# Nanobody variants against a DUF1659 protein

The target is the DUF1659 domain-containing protein from Peptococcus simiae.

Target sequence: MALTLKSKRLRVAMNVGEDAKGKKRIRSRSFANINFDANESQLHSACTAVASLLTGSPDEFSLVTENVLTAG

Starting nanobody, numbered sequentially along the chain: QVQLQESGGGLVQPGGSLRLSCAASGLTSSDYLFGWFRQAPGKEREFVAMINDILHLIDYADSVKGRFTISRDNGKNTVYLQMDSLKPEDTAVYYCAALGVYRDGINPYRVEYSWGQGTQVTVSS

Computed backbone of the complex, before any changes:
């Protein structure tokens, strides 16, 4: 039984203020097809740099992976 | 010290093309984010495009999507901006930037920009 990595996607979520009810408004930017060899430190540094270019303040950085389950 | 040197600016007619180059030296790691920014007279500097080659991250300002292409030649440490279908509103000084991340605490990270001197792009009929 094995997980085989199919894809990685990086998501940078920014807090861009509040709506009329005082709830946070989140605007996300996603980057598909990121390099499989990137380690977590590199990914976090890149998210930090990307966030510095975007309106608002960082809310959450996430790595989304898709894996294939195979009989192994 | 990261040092950046832009070239390739000039005068071009609307609809024309230019390719900007940014030669980088003094890189201390492989995970810099590179960007192009521009500043028109009387306006603040604005983001144009970014690339992180290791992560395959590329993005553009909405105003240039489909017309501009950022790329990097890792063998020469050179970042390019191919500008097609140029419009008068693209007239500006274009700056190359390298963004390094410094970790000086648990959660807040500091981003440090290194800037080139700029190259003038003028789009005029």
């Amino acid at each position: 039984m094995a997980l085989t990595l199919k894809s990685k996607r990086l998501r940078v979520a920014m807090n861009v203020g509040e709506d009329a009810k005082g709830k946070k408004r989140i605007r996300s930017r996603s980057f598909a097809n990121i390099n499989f060899d990137a380690n977590e430190s590199q990914l976090h540094s890149a998210c930090t740099a990307v966030a510095s270019l975007l309106t608002g303040s960082p809310d959450e950085f996430s790595l989304v992976t898709e894996n294939v389950l195979t009989a192994g | 010290q990261v040092q950046l040197q832009e070239s390739g600016g000039g005068l071009v007619q609307p609809g024309g093309s230019l390719r900007l180059s940014c030669a980088a030296s003094g890189l201390t790691s492989s995970d810099y984010l590179f960007g192009w920014f521009r500043q028109a007279p009387g306006k603040e500097r604005e983001f144009v495009a970014m690339i992180n080659d290791i992560l395959h991250l590329i993005d553009y300002a909405d105003s240039v999507k489909g017309r501009f292409t950022i790329s990097r030649d890792n063998g020469k440490n050179t970042v390019y901006l191919q500008m097609d279908s140029l419009k008068p509103e693209d007239t500006a000084v274009y700056y190359c930037a390298a963004l390094g991340v410094y970790r000086d605490g648990i959660n807040p990270y500091r981003v440090e920009y290194s800037w080139g001197q700029g190259t003038q792009v003028t789009v005029s009929s």

All structures and effects described here are predictions from models, and none has been checked by experiment.

## Ile54→Lys

Ile54, in the nanobody's CDR2, hydrogen-bonds through its backbone to Asn35 in a target loop. With lysine here, the variant ranks lower than the starting design, which remains the parent. No reliable binding pose emerges. Since lysine offers the same backbone groups, the likelier problem is its charge.

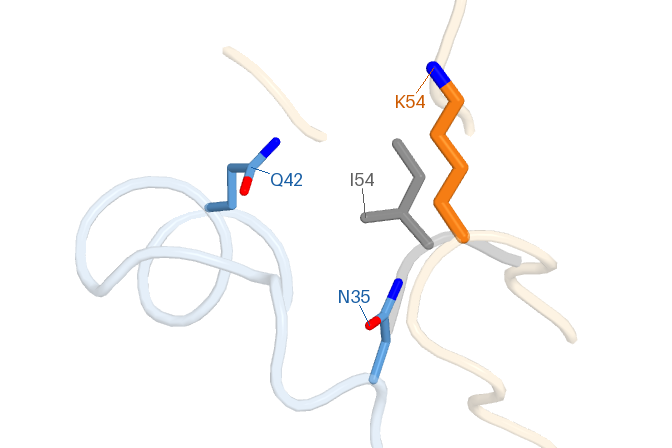
Ile54→Lys, with the old side chain in gray, the new one in orange, and target residues Asn35 and Gln42 in blue. In every panel, a dashed line is a polar contact in that particular model; the description keeps to bonds found in a majority of the models.

## Leu33→Tyr

Leu33 of CDR1 rests against Ala49 on the target helix. Replacing it with tyrosine is expected to reduce affinity, so leucine stays. The model cannot place this variant with confidence, but a rigid phenol ring may simply need more room than the helix surface allows.

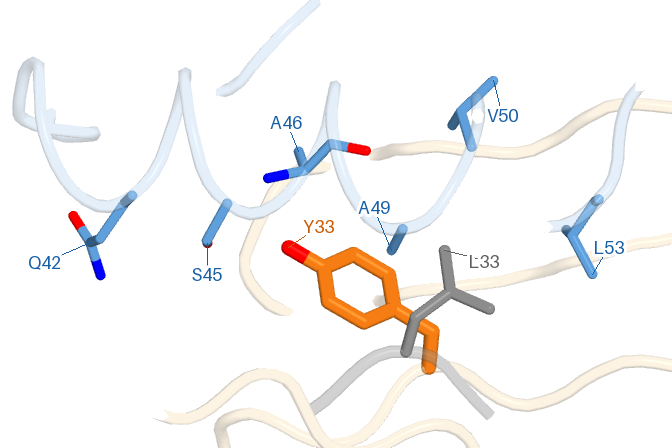
Leu33→Tyr beside target residues including Ala46, Ala49 and Val50.

## Asp59→Gln

Asp59 in CDR2 lies against the target's strand residues Arg29 and Phe31, forming a salt bridge with the arginine. Glutamine is disfavored by the calculation and is not kept. Its pose is uncertain. The replacement both removes a charge and lengthens the side chain, so we cannot assume the salt bridge is responsible; the longer amide may fit poorly against the strand.

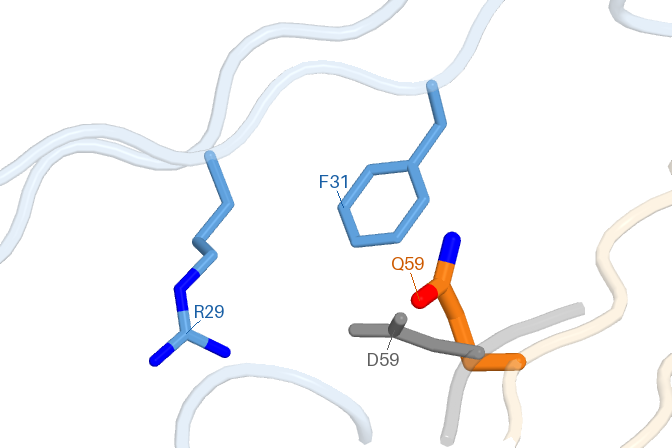
Asp59→Gln with Arg29 and Phe31 of the target.

## Ile58→Tyr

Ile58 of CDR2 only grazes the target's Phe31. The tyrosine variant outperforms the parent in silico and takes its place.

Tyr58 is just as peripheral, and the contacts change elsewhere. The binder's Leu57 reaches target Val50, while its Tyr113 packs against target Ser52 and adds a hydrogen bond to that residue's backbone. Meanwhile, binder Phe47 leaves target Leu53, and binder His56 loses its hydrogen bond to the backbone of target Asn33. The benefit may be indirect, through a small change in how the nanobody sits.

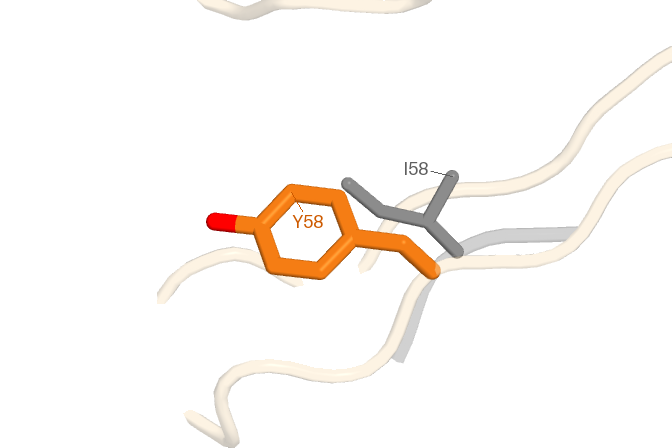
Ile58→Tyr, with no target residue near enough to be drawn.

## Tyr113→Thr

In CDR3, Tyr113 hydrogen-bonds to the side chain and backbone of target Ser52 and leans on both Ser52 and Leu53. With threonine, computed binding goes up, and the replacement is carried forward alongside Tyr58.

Thr113 has no persistent contact with the target, and binder Leu57 loses touch with target Val50. The contacts do not explain the gain, though they suggest that the tyrosine's hydrogen bonds are dispensable.

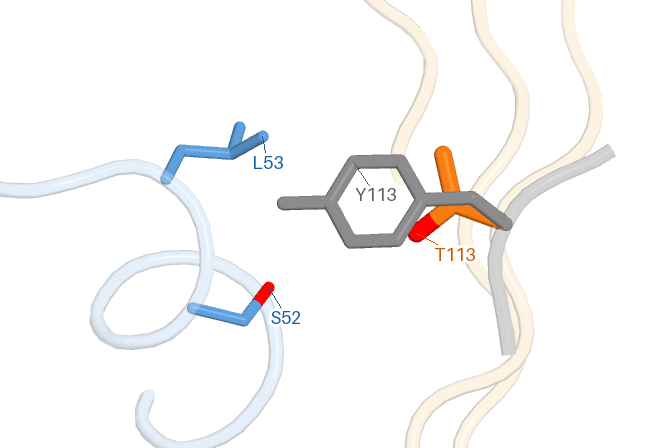
Tyr113→Thr near target residues Ser52 and Leu53.

## Leu57→Gly

Leu57 in CDR2 makes nonpolar contact with the target's Phe31 and Ile34. Glycine here is expected to reduce affinity sharply, and the parent is retained. No dependable pose is found. Removing the side chain probably leaves a hole in a hydrophobic part of the interface, and glycine may also loosen the backbone.

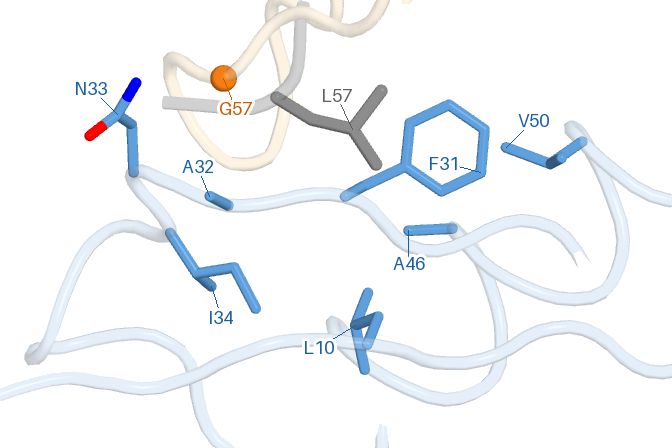
Leu57→Gly among target residues including Phe31, Ile34 and Val50.

## Leu33→Tyr in the Tyr58/Thr113 parent

In the current parent, Leu33 of CDR1 touches both Ala49 and Val50 of the target helix. On this background, the tyrosine variant ranks far lower and is dropped.

Tyr33 contacts target Ala46 and Ala49 and hydrogen-bonds to the Ala46 backbone, while binder Met50 picks up target Leu53. However, binder Leu55 separates from target Leu43, and binder Leu57 from target Ile34. The ring plausibly props CDR2 away from its seat, at a cost the new hydrogen bond cannot repay.

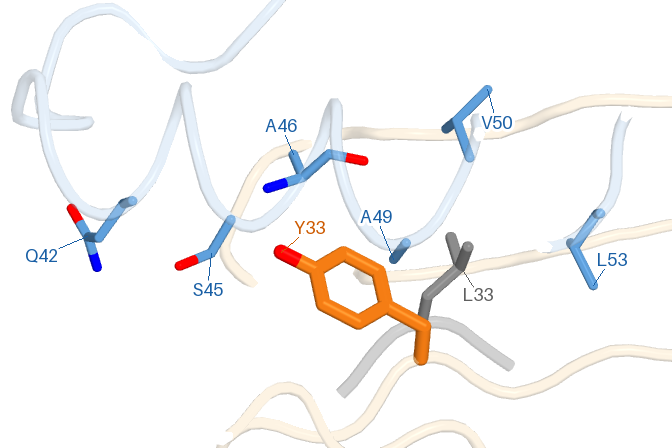
Leu33→Tyr with target residues including Ala46, Ala49, Val50 and Leu53.

## Met50→Lys

Met50, at the start of CDR2, spans Phe31 on the target strand and Val50 on the target helix. Computed binding goes down steeply with lysine, so methionine stays. The variant has no convincing docked arrangement. Both side chains are long and flexible, which points to the cost of burying an ammonium group among nonpolar neighbors.

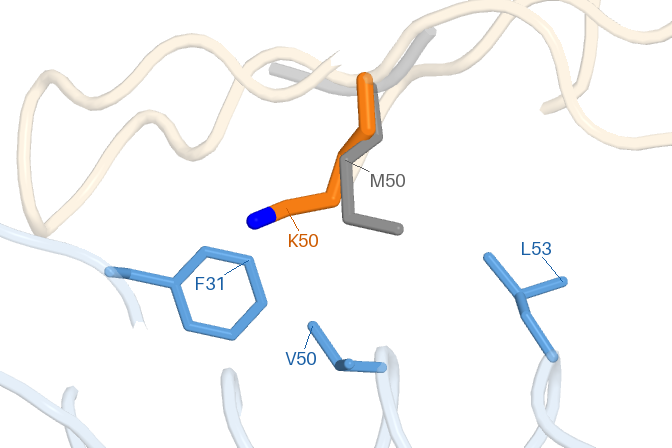
Met50→Lys overlaid on the parent's pose, with target Phe31, Val50 and Leu53.

## Leu55→Asn

Leu55 of CDR2 forms a main-chain hydrogen bond with the backbone of target Asn35, and its side chain nestles against target Ala38, Gln42 and Leu43. The calculation strongly disfavors asparagine, leaving the parent unchanged. New contacts cannot be assigned reliably. Asparagine is near leucine in size, but its amide would probably shed water here without finding adequate replacement partners.

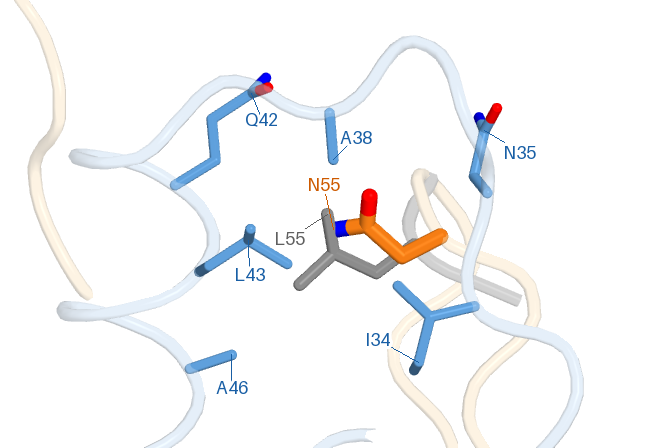
Leu55→Asn superposed on the parent's pose, near target Asn35, Ala38, Gln42 and Leu43.

## Leu33→Ala

This replacement trims Leu33, the CDR1 residue lying on target Ala49 and Val50, to a methyl side chain. The variant underperforms by a wide margin in silico and is set aside. Its pose is unresolved, but alanine is probably too short to cover the helix surface. Together with the tyrosine results, this suggests a site suited to a medium-sized aliphatic residue.

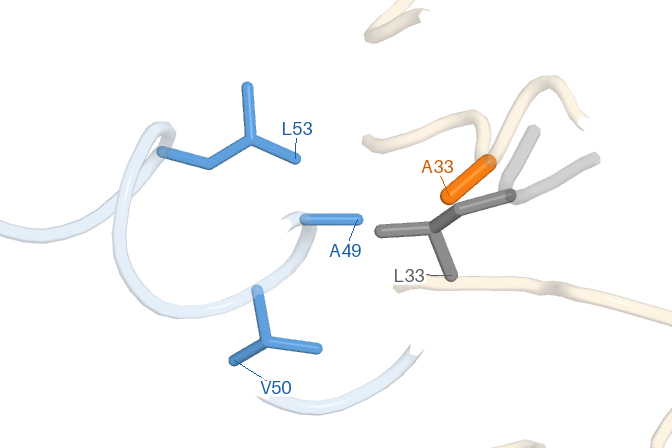
Leu33→Ala opposite the target's Ala49, Val50 and Leu53.

## Leu55→Val

Here valine replaces the CDR2 leucine that pairs with the backbone of target Asn35 and touches target Ala38, Gln42 and Leu43. The change is expected to enhance affinity, and this variant becomes the parent.

Val55 keeps all those interactions and adds target Ala46. Nearby, binder Ile54 now meets target Gln42, and binder Leu57 trades target Ile34 for Val50. A shorter, β-branched side chain may let CDR2 settle closer to the helix while keeping the site nonpolar.

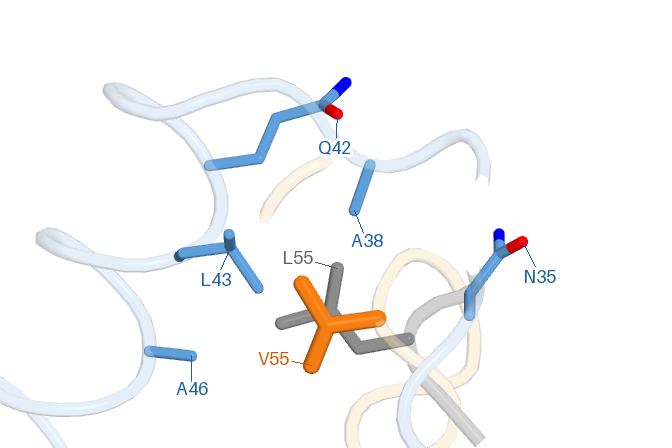
Leu55→Val with target Asn35, Ala38, Gln42, Leu43 and Ala46.

## Asp59→Ser

The parent's Asp59, in CDR2, is salt-bridged to target Arg29 and touches target Phe31. Serine leaves computed binding essentially unchanged, and aspartate is retained. Ser59 preserves the Phe31 contact without the salt bridge. That ion pair therefore seems to contribute little overall, perhaps because water competes for it, and glutamine's earlier penalty looks more like a matter of size.

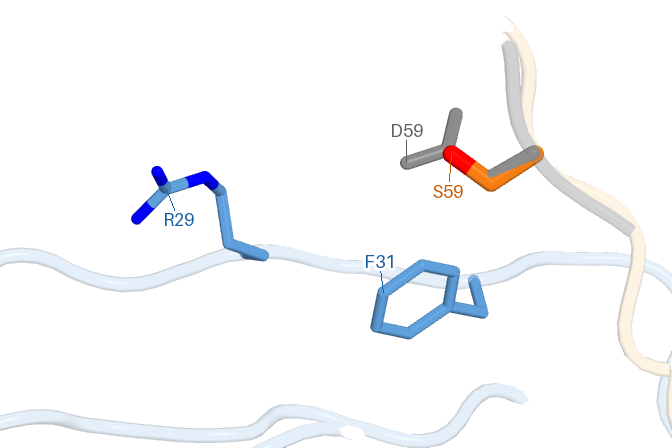
Asp59→Ser next to target Arg29 and Phe31.

## Ile54→Gly

Ile54 of CDR2 now rests on target Gln42 as well as hydrogen-bonding through its backbone to target Asn35. The glycine variant ranks lower and is not carried forward. The hydrogen bond survives, but the Gln42 contact disappears. Having no side chain at all may leave this turn too flexible.

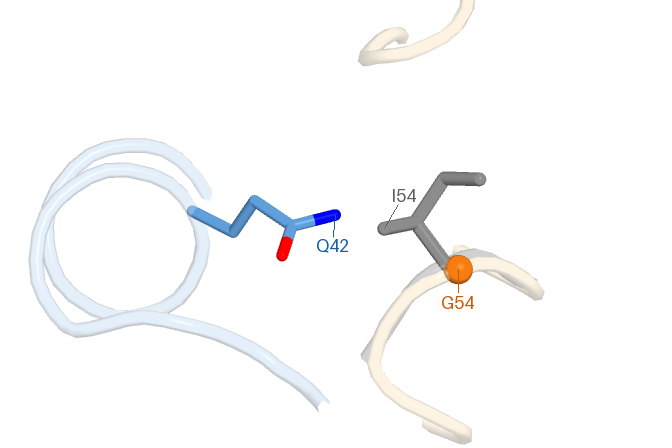
Ile54→Gly beside the target's Gln42.

## Leu57→Trp

Leu57 of CDR2 currently sits against target Phe31 and Val50. Tryptophan is heavily disfavored by the calculation, so leucine remains. The model yields no trustworthy complex, and the indole is probably too large for the space between strand and helix. As glycine also fares badly, the position appears to need a hydrophobic side chain of matching volume.

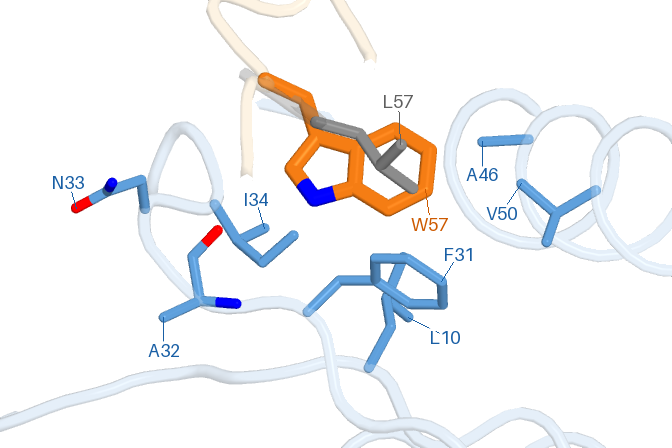
Leu57→Trp amid target residues including Leu10, Phe31, Ile34 and Val50.

## Ile54→Glu

Glutamate puts a negative charge at CDR2 position 54, where isoleucine contacts target Gln42 and the backbone bonds to target Asn35. Computed binding goes down, and the parent stands.

Glu54 keeps the backbone bond but loses Gln42, and binder Met50 comes away from target Phe31 and Val50. With lysine also disfavored, albeit in the starting design, charge of either sign seems unwelcome here and may disturb packing farther along the interface.

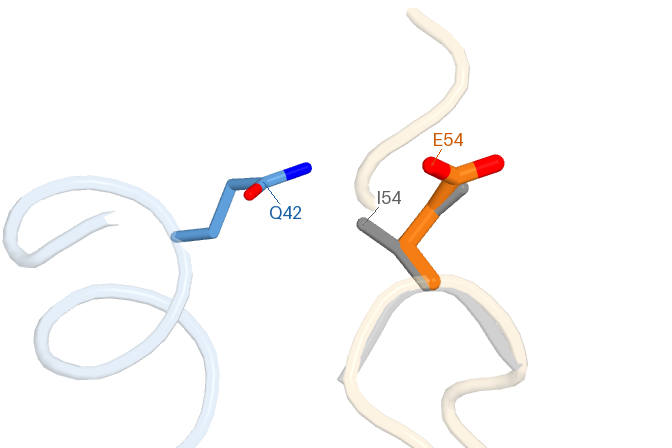
Ile54→Glu shown with target Gln42.

## Ile54→Gln

Glutamine offers a neutral amide in place of the same CDR2 isoleucine, whose target partners are Asn35 and Gln42. This variant ranks about level with the parent, which is kept. Gln54 holds the backbone bond to Asn35 but does not pack against Gln42. That packing thus appears optional, supporting charge as the explanation for glutamate and flexibility for glycine.

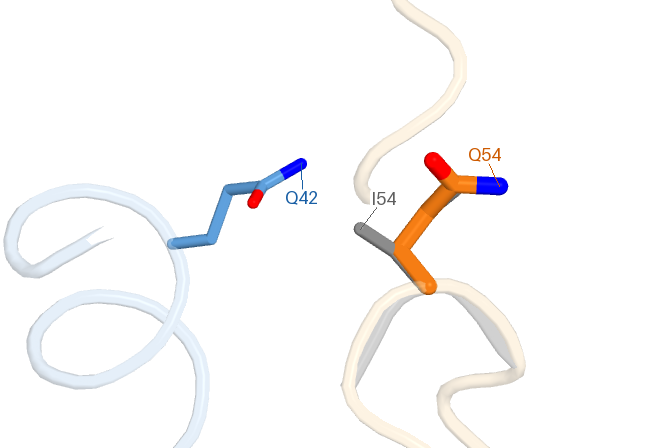
Ile54→Gln near Gln42 of the target.

## Val55→Pro

Val55 in CDR2 pairs backbone to backbone with target Asn35 and fits against target Ala38, Gln42, Leu43 and Ala46. Proline is expected to reduce affinity greatly and is not adopted. There is no reliable pose to inspect. Proline lacks an amide hydrogen and restricts the main chain, so it probably breaks the pairing with Asn35 or distorts the turn.

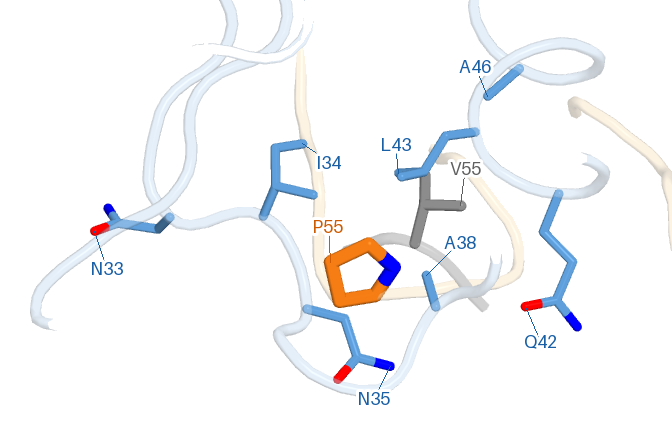
Val55→Pro laid onto the parent's pose, with target residues including Asn35, Ala38, Leu43 and Ala46.

## Ile54→Val

Valine shortens Ile54 by one carbon, at the CDR2 position that bonds to target Asn35 and touches target Gln42. The variant performs much like the parent in silico, and isoleucine stays. Val54 preserves both interactions, suggesting that the extra carbon adds little.

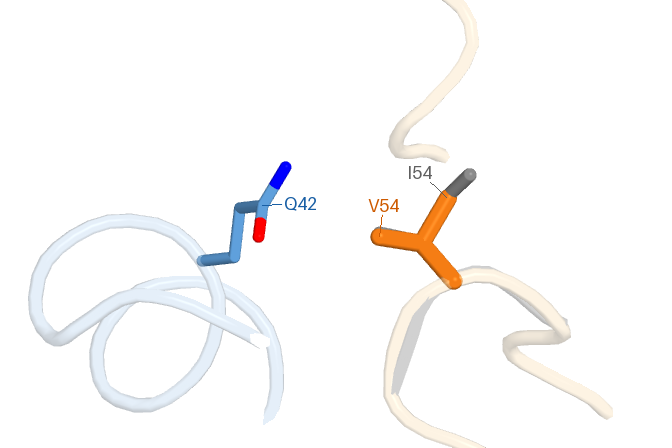
Ile54→Val alongside target Gln42.

## The resulting design: Leu55→Val/Ile58→Tyr/Tyr113→Thr

The best design combines these three replacements. It ranks far higher than the starting nanobody, and its interface is predicted with confidence.

Final sequence: QVQLQESGGGLVQPGGSLRLSCAASGLTSSDYLFGWFRQAPGKEREFVAMINDIVHLYDYADSVKGRFTISRDNGKNTVYLQMDSLKPEDTAVYYCAALGVYRDGINPYRVETSWGQGTQVTVSS

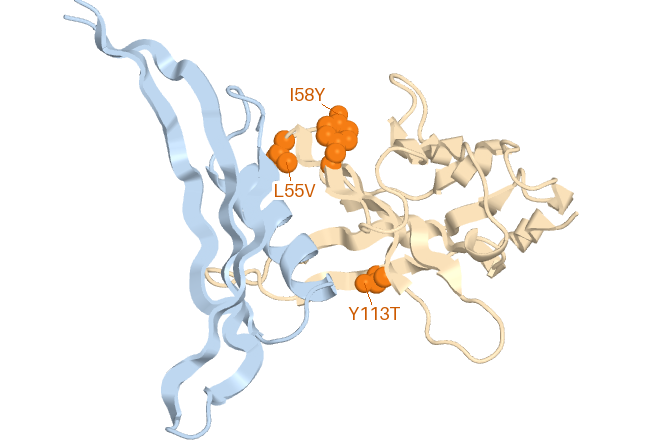
The whole final complex, with the target in pale blue, the binder in pale orange, and side chains that differ from the start as orange spheres.

## What this target wants from a binder

The predictions favor closely fitted nonpolar side chains against the target's helix and neighboring strand. On the binder, Leu33 covers target Ala49 and Val50, while Met50 and Leu57 share target Phe31 and Val50. Binder position 55 does best with compact, hydrophobic valine and a backbone able to pair with target Asn35.

The rest of the modelled interface follows the helix. Binder Phe37, Leu99, Val101, Tyr109 and Val111 cover the target from His44 to Leu53, and binder Arg103 hydrogen-bonds to target Ser41. These positions are not varied, so their preferences remain open.

Elsewhere on the binder, the calculations accept neutral isoleucine, valine or glutamine at 54 and short aspartate or serine at 59. They prefer tyrosine at 58 and threonine at 113, although neither makes substantial target contact.

They argue against much larger or smaller residues at 33 and 57, lysine at 50, charge or glycine at 54, asparagine or proline at 55, and glutamine at 59. Overall, predicted affinity follows hydrophobic fit around CDR1 and CDR2 more closely than it follows side-chain hydrogen bonds or the salt bridge.